Reading mutations in a minibinder against ALE-1

The target is the cell wall targeting domain of the glycylglycine endopeptidase ALE-1.

Target sequence: DYKDDDDKVKLYKTNKYGTLYKSESASFTANTDIITRLTGPFRSMPQSGVLRKGLTIKYDEVMKQDGHVWVGYNTNSGKRVYLPVRTWNESTGELGPLWGTIK

Starting binder: DEYEEDEQFYANVVAQLPQIIRQIRQRIRRAQRQYRAAGGRSRALARRIRALKRELRPIQGFYAEYYQEWRRARRRYRRHLARQ

Predicted structure:
């Protein structure tokens, strides 16, 4: 028996602002309305819009910042949007319930 | 016009970020005054000040980055208009 596919664990990298991030491509479908953000993964950033309950986006990045796990994706016009999907306790690493489903 | 829409997008972001920066700076100044009033001995206030500063730095960076994006979008839009 060989250990090959079980060894593929993506670790988070840290950017210059302390944001933990990694590449991940998947689809997220919201189970509640979620405010989306421009510029970066902080709730203080300008609102981009709202992902309505039941709607799906395809993301290519996962981040941890501002007490949350965020996903990042581009709009059709190439603008970057940040969507919080669950809480994250920075001190303990604990995650809250996901505000949707990932496929 | 997608050039005009692109320029307006960045202009809107650039217009909002200074207000956010000012609000965080005001929160830092308030926390610093409280810290001094407590004799410089409150670990909770010290942690709050550090957390606010950690938030401020990325946002200042985003402002700088988006300001340059706005200038590029404005230049593209002006060139587009000149070709009409």
């Amino acid at each position: 028996d060989y250990k090959d596919d079980d060894d593929k664990v993506k670790l988070y990298k840290t950017n210059k602002y302390g944001t933990l991030y990694k590449s991940e491509s998947a689809s997220f479908t919201a189970n509640t309305d979620i405010i989306t953000r421009l510029t970066g993964p902080f709730r203080s950033m300008p609102q981009s819009g709202v992902l309505r309950k039941g709607l799906t986006i395809k993301y290519d990045e996962v981040m941890k910042q501002d007490g949350h796990v965020w996903v990042g994706y581009n709009t059709n016009s190439g603008k970057r949007v940040y969507l919080p999907v669950r809480t994250w306790n920075e001190s303990t690493g604990e995650l809250g319930p996901l505000w949707g489903t990932i496929k | 016009d997608e050039y005009e829409e692109d320029e307006q997008f960045y202009a809107n972001v650039v217009a909002q970020l200074p207000q956010i920066i000012r609000q965080i700076r005001q929160r830092i100044r308030r926390a610093q005054r409280q810290y001094r009033a407590a004799g410089g001995r409150s670990r909770a206030l010290a942690r709050r000040i550090r957390a606010l500063k950690r938030e401020l730095r990325p946002i200042q960076g985003f402002y700088a980055e988006y300001y340059q994006e706005w200038r590029r979008a404005r230049r593209r839009y002006r060139r587009h208009l000149a070709r009409q």

All structures and binding outcomes here are computed predictions, not measurements.

Q: Is the binder's Pro58→Ala variant predicted to gain or lose affinity for the target?

A: It is predicted to gain, and it becomes the incumbent, the design that further mutations build on. In the binder's second helix, alanine rests against target Tyr17 and Phe42 just as proline does. The benefit may come from alanine's better fit to a helical backbone.

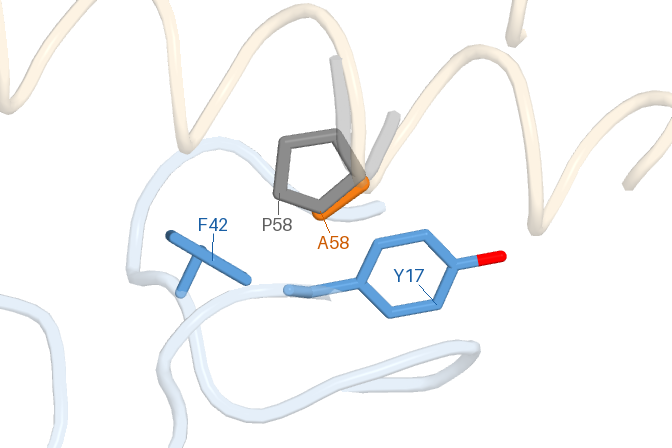
Pro58→Ala beside target Tyr17 and Phe42, with the old side chain gray, the new one orange and target residues blue. Here and below, any dashes link polar atoms that lie close in one sampled model; a bond that most other predictions lack is treated as absent in the text.

Q: Is Arg47→Pro predicted to compromise binding?

A: No, predicted binding is intact, and the incumbent stays. Arg47, in the second helix, only grazes target Ser91, and proline makes no lasting contact, so there seems little to lose.

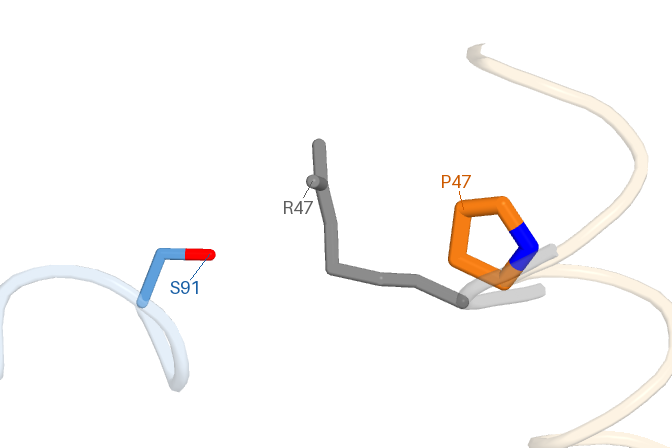
Arg47→Pro with target Ser91.

Q: Is Arg47→His expected to increase affinity?

A: No; essentially no change is expected, and Arg47 is kept. Histidine merely brushes target Glu90 and Ser91, again suggesting a peripheral position.

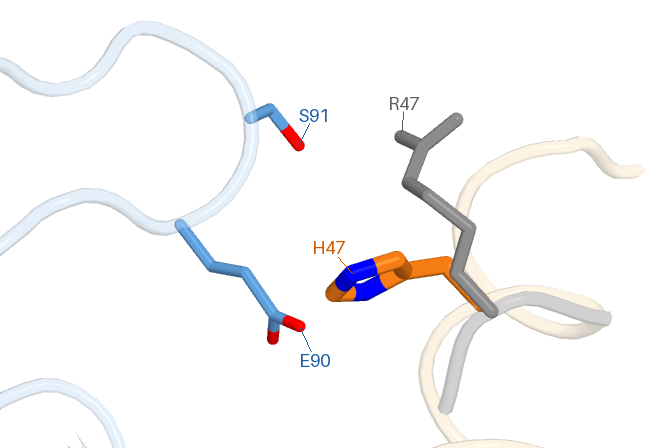
Arg47→His with target Glu90 and Ser91.

Q: Is the Ile59→Phe variant predicted to gain or lose affinity?

A: A sharp loss is predicted. Ile59, in the second helix, lies against target Met45. The ring also reaches Phe42 and Ser44, but binder Tyr10 loses target Lys79 and binder Leu17 loses target Pro46. Bulk here may pry the first helix away.

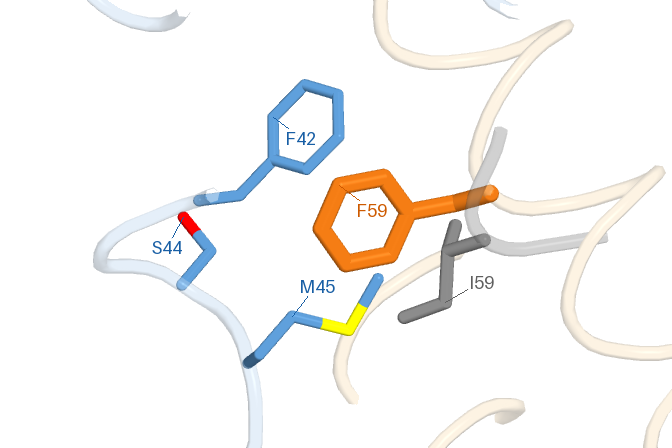
Ile59→Phe with target Phe42, Ser44 and Met45.

Q: Does Tyr66→Thr compromise modelled binding?

A: Yes, modelled binding weakens. Tyr66 extends from the second helix to lean on target Thr39, which threonine scarcely reaches. The shorter, branched side chain probably covers less surface and suits the helix less well.

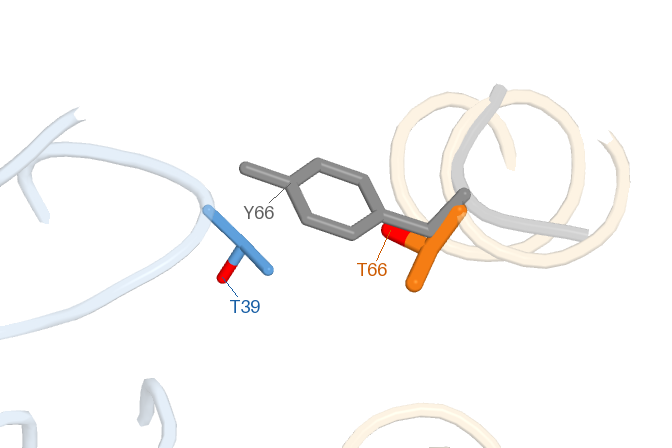
Tyr66→Thr with target Thr39.

Q: Is Gly61→Gln expected to increase affinity?

A: No; a large decrease is expected. Gly61, in the second helix, hardly meets target Tyr17. Glutamine settles against that ring, while binder Phe62 loses it. The added side chain may displace a more useful contact, despite a new hydrogen bond from binder Arg57 to the backbone of target Lys16.

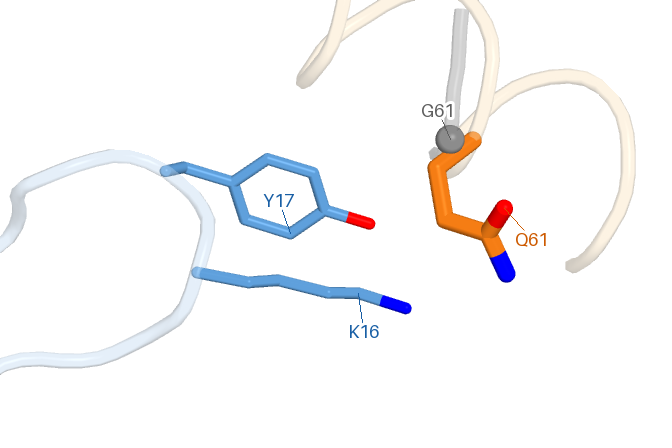
Gly61→Gln with target Lys16 and Tyr17.

Q: Is the Asp6→Ala/Glu65→Lys variant predicted to gain or lose affinity?

A: It is predicted to lose a great deal. Alanine removes the first helix's salt bridge to target Lys79. In the second helix, Glu65 skims target Lys16 and Tyr17, whereas Lys65 meets target Tyr21 and pairs with target Glu61 in a different binding pose. Either charge change could be responsible.

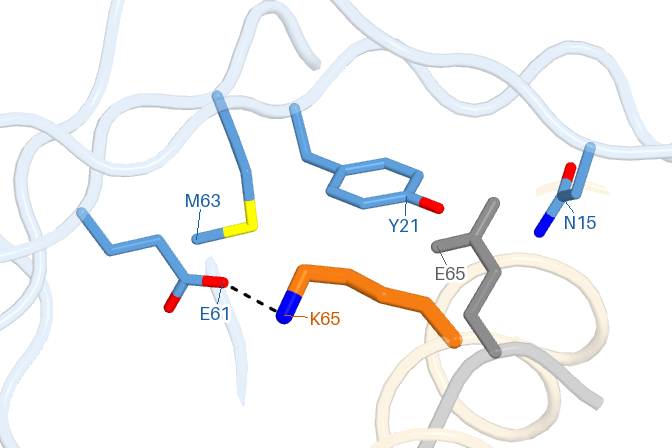
Glu65→Lys with target Asn15, Tyr21, Glu61 and Met63, the old binder overlaid on the new pose.

Q: Is binding predicted to suffer with Phe62→Tyr/Leu81→Arg?

A: No, it is predicted to strengthen, and both mutations enter the incumbent. Tyr62 keeps phenylalanine's contacts with target Tyr17, Thr39, Gly40, Phe42 and Met45. Nearby, binder Glu65 gains a salt bridge to target Lys16, and both Glu65 and the Gly61 backbone gain hydrogen bonds to target Tyr17. Position 81, late in the second helix, stays off the target, so tyrosine is the likelier cause, though neither mutation is tested alone.

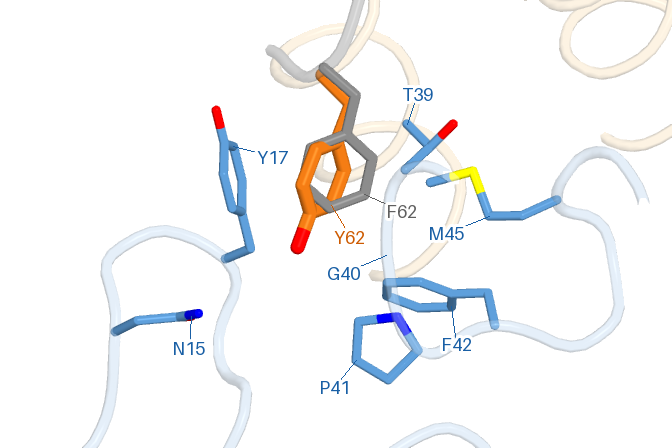
Phe62→Tyr with target residues including Tyr17, Thr39, Gly40, Phe42 and Met45.

Q: Is Arg47→Ile/Ala58→Tyr expected to increase affinity?

A: No; a steep drop is expected. Position 47 still just grazes target Ser91. Tyr58 spreads beyond target Tyr17 and Phe42 to Thr39, Gly40 and Pro41, hydrogen bonding to the Thr39 backbone. The pose shifts, however, and binder Ile20 loses target Ser44 and Met45. Given the earlier tolerance at 47, crowding at 58 is the more plausible cause.

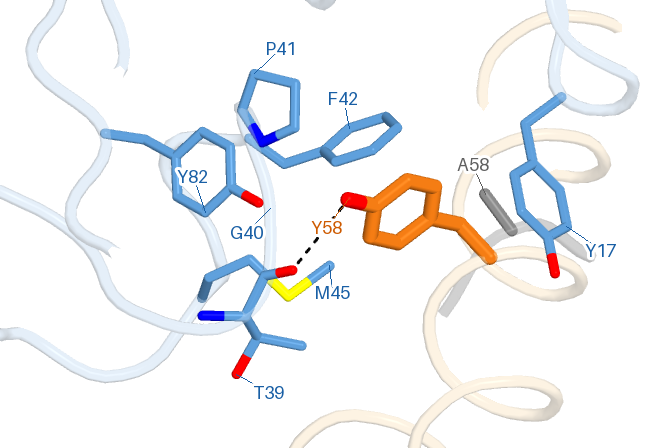
Ala58→Tyr with target residues including Tyr17, Thr39, Gly40, Pro41 and Phe42.

Q: Which way is affinity predicted to move with Ile20→Leu?

A: It is predicted to fall. From the first helix, Ile20 covers target Ser44, Met45 and Pro46, while leucine misses Pro46. The two side chains are the same size, so the fit to this loop probably depends on shape.

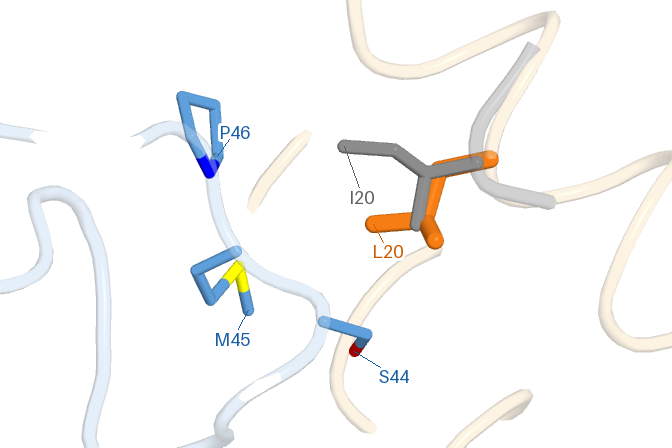
Ile20→Leu with target Ser44, Met45 and Pro46.

Q: Does Arg54→Asn compromise predicted binding?

A: No, predicted binding holds, and the incumbent keeps Arg54. Asparagine gives up the second helix's salt bridge to target Glu90. Charge pairs exposed to water often contribute little, which may be the case here.

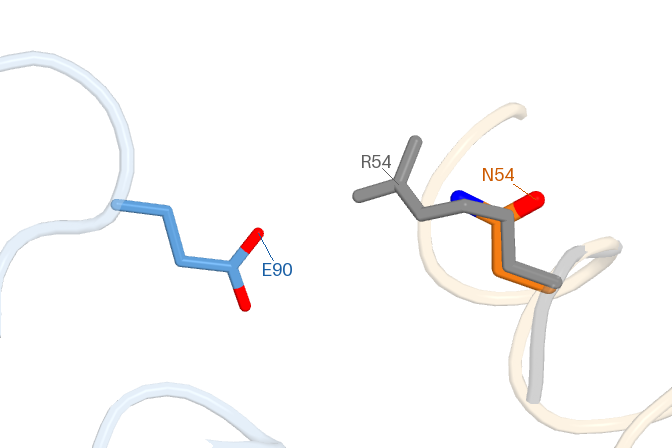
Arg54→Asn with target Glu90.

Q: Is an increase in affinity expected from Leu17→Met/Tyr62→Thr?

A: No; a large decrease is expected. Of the ring's broad footprint, Thr62 retains only target Thr39. In the first helix, residue 17 switches from target Pro46 to Thr39, and binder Gln16 also loses Pro46. Removing the ring probably leaves a gap, although the methionine may share the blame.

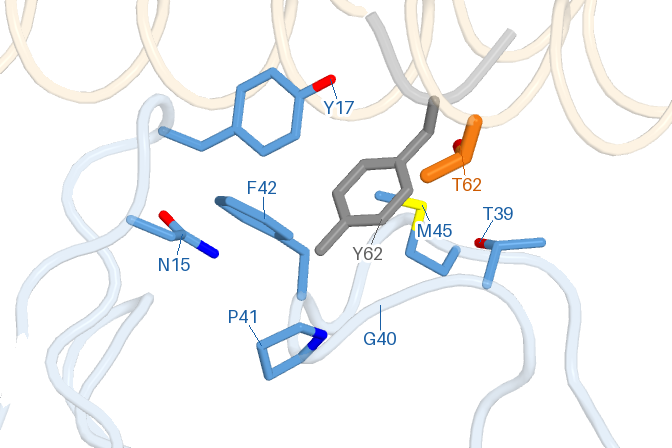
Tyr62→Thr with target residues including Tyr17, Thr39, Gly40, Phe42 and Met45.

Q: Is the Val13→Thr/Ile20→Val variant predicted to gain or lose affinity?

A: It is predicted to lose heavily. Both mutations are in the first helix. Polar Thr13 loosens valine's contact with target Thr39, and the shorter Val20 keeps target Ser44 but not Met45 or Pro46. Binder Asp6, Phe9 and Leu17 also shed contacts, suggesting that the whole helix sits less snugly.

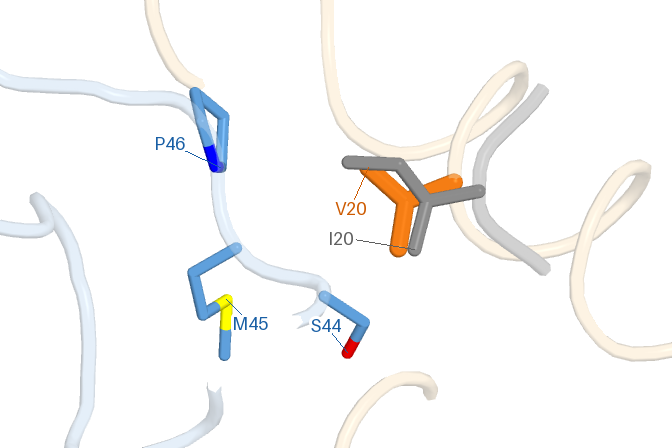
Ile20→Val with target Ser44, Met45 and Pro46.

Q: Is Ala58→Leu/Glu65→Asp predicted to compromise binding?

A: Yes, predicted binding is severely compromised. Leu58 still meets target Tyr17 and Phe42. Asp65 keeps the salt bridge to target Lys16 and the hydrogen bond to Tyr17, but no longer lies against that ring. The first helix loses contacts with target Leu38, Pro46 and Lys79. Extra bulk at 58, shorter reach at 65, or both may strain the fit.

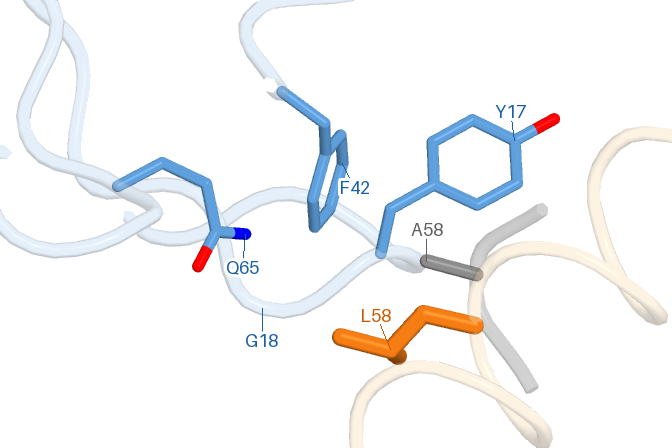
Ala58→Leu with target Tyr17, Gly18, Phe42 and Gln65.

Q: Is Ile59→Gly expected to increase affinity?

A: Yes, an increase is expected, and this variant becomes the incumbent. Glycine gives up most of isoleucine's contact with target Met45. Target Tyr17 also loses its hydrogen bond to binder Gly61 and its packing with binder Glu65. These contacts do not explain the gain, though relief of crowding would fit the phenylalanine result.

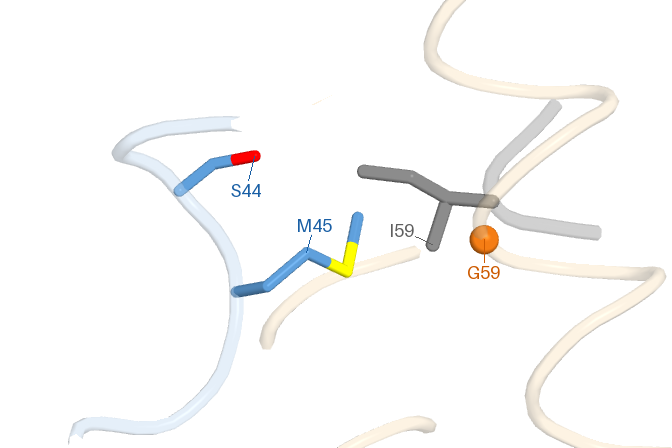
Ile59→Gly with target Ser44 and Met45.

Q: Does Phe9→Thr/Lys53→Arg compromise computed binding?

A: Yes, computed binding is weaker. Phe9, in the first helix, lies against target Leu38 and Lys79. Threonine keeps only Lys79, which loses its contacts with binder Asp6 and Tyr10. Neither residue at 53, in the second helix, engages the target, so the missing ring is the likelier cause.

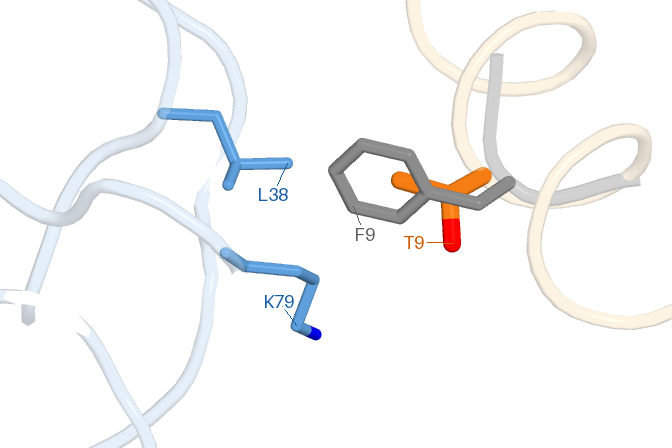
Phe9→Thr with target Leu38 and Lys79.

Q: Is Asp6→Asn expected to raise affinity?

A: No; about the same affinity is expected, and Asp6 stays. A hydrogen bond replaces the salt bridge to target Lys79, suggesting that a neutral polar partner is enough.

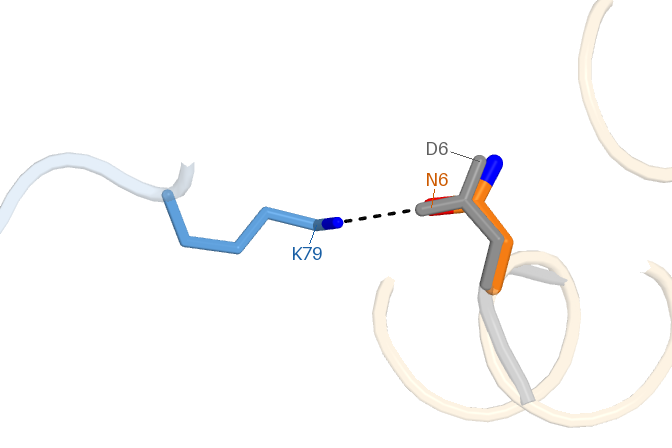
Asp6→Asn with target Lys79.

Q: Is the Arg47→Met/Gly59→Tyr variant predicted to gain or lose affinity?

A: A large loss is predicted. Met47 drops the faint contact with target Ser91. Tyr59 presses against target Phe42, Ser44 and Met45, and some contacts form elsewhere, but binder Leu17 loses target Pro46 and binder Glu55 loses its hydrogen bond to target Ser44. The resemblance to Ile59→Phe points to bulk at 59.

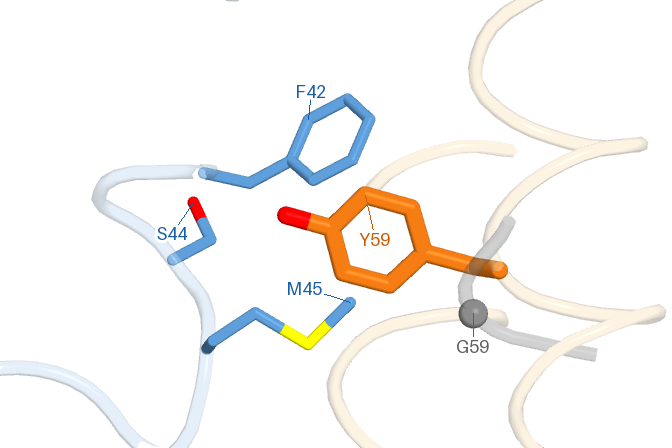
Gly59→Tyr with target Phe42, Ser44 and Met45.

The best design overall carries Pro58→Ala/Ile59→Gly/Phe62→Tyr/Leu81→Arg. It is predicted to bind far better than the starting binder, with a confidently modelled interface.

Final binder: DEYEEDEQFYANVVAQLPQIIRQIRQRIRRAQRQYRAAGGRSRALARRIRALKRELRAGQGYYAEYYQEWRRARRRYRRHRARQ

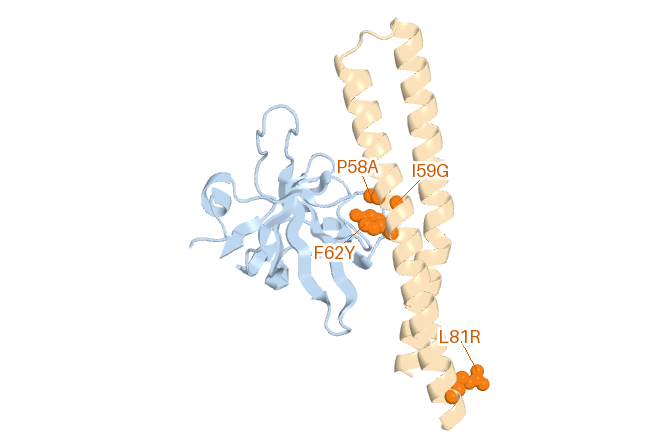
The final complex, with the target pale blue, the binder pale orange and side chains that differ from the start as orange spheres.

The predictions favor a binder that fits closely around target Tyr17 and the loop from Leu38 to Pro46. On the second helix, that means an aromatic residue at 62, tyrosine in the best design, with small neighbours: alanine at 58 and glycine at 59 and 61. Binder Tyr66 covers target Thr39, while binder Glu55 and Glu65 hydrogen bond to target Ser44 and Tyr17, respectively.

On the first helix, they favor isoleucine at 20 against target Ser44, Met45 and Pro46. Less certainly, since the losses come from paired mutations, they favor a ring at 9 beside target Leu38 and a polar partner at 6 for target Lys79. Binder positions 47 and 54 tolerate the single mutations tried.

They disfavor large side chains at binder positions 58, 59 and 61, trimming those at 20, 62 and 66, and possibly a positive charge at 65. Against this target, a bigger residue that adds contacts of its own often costs others elsewhere.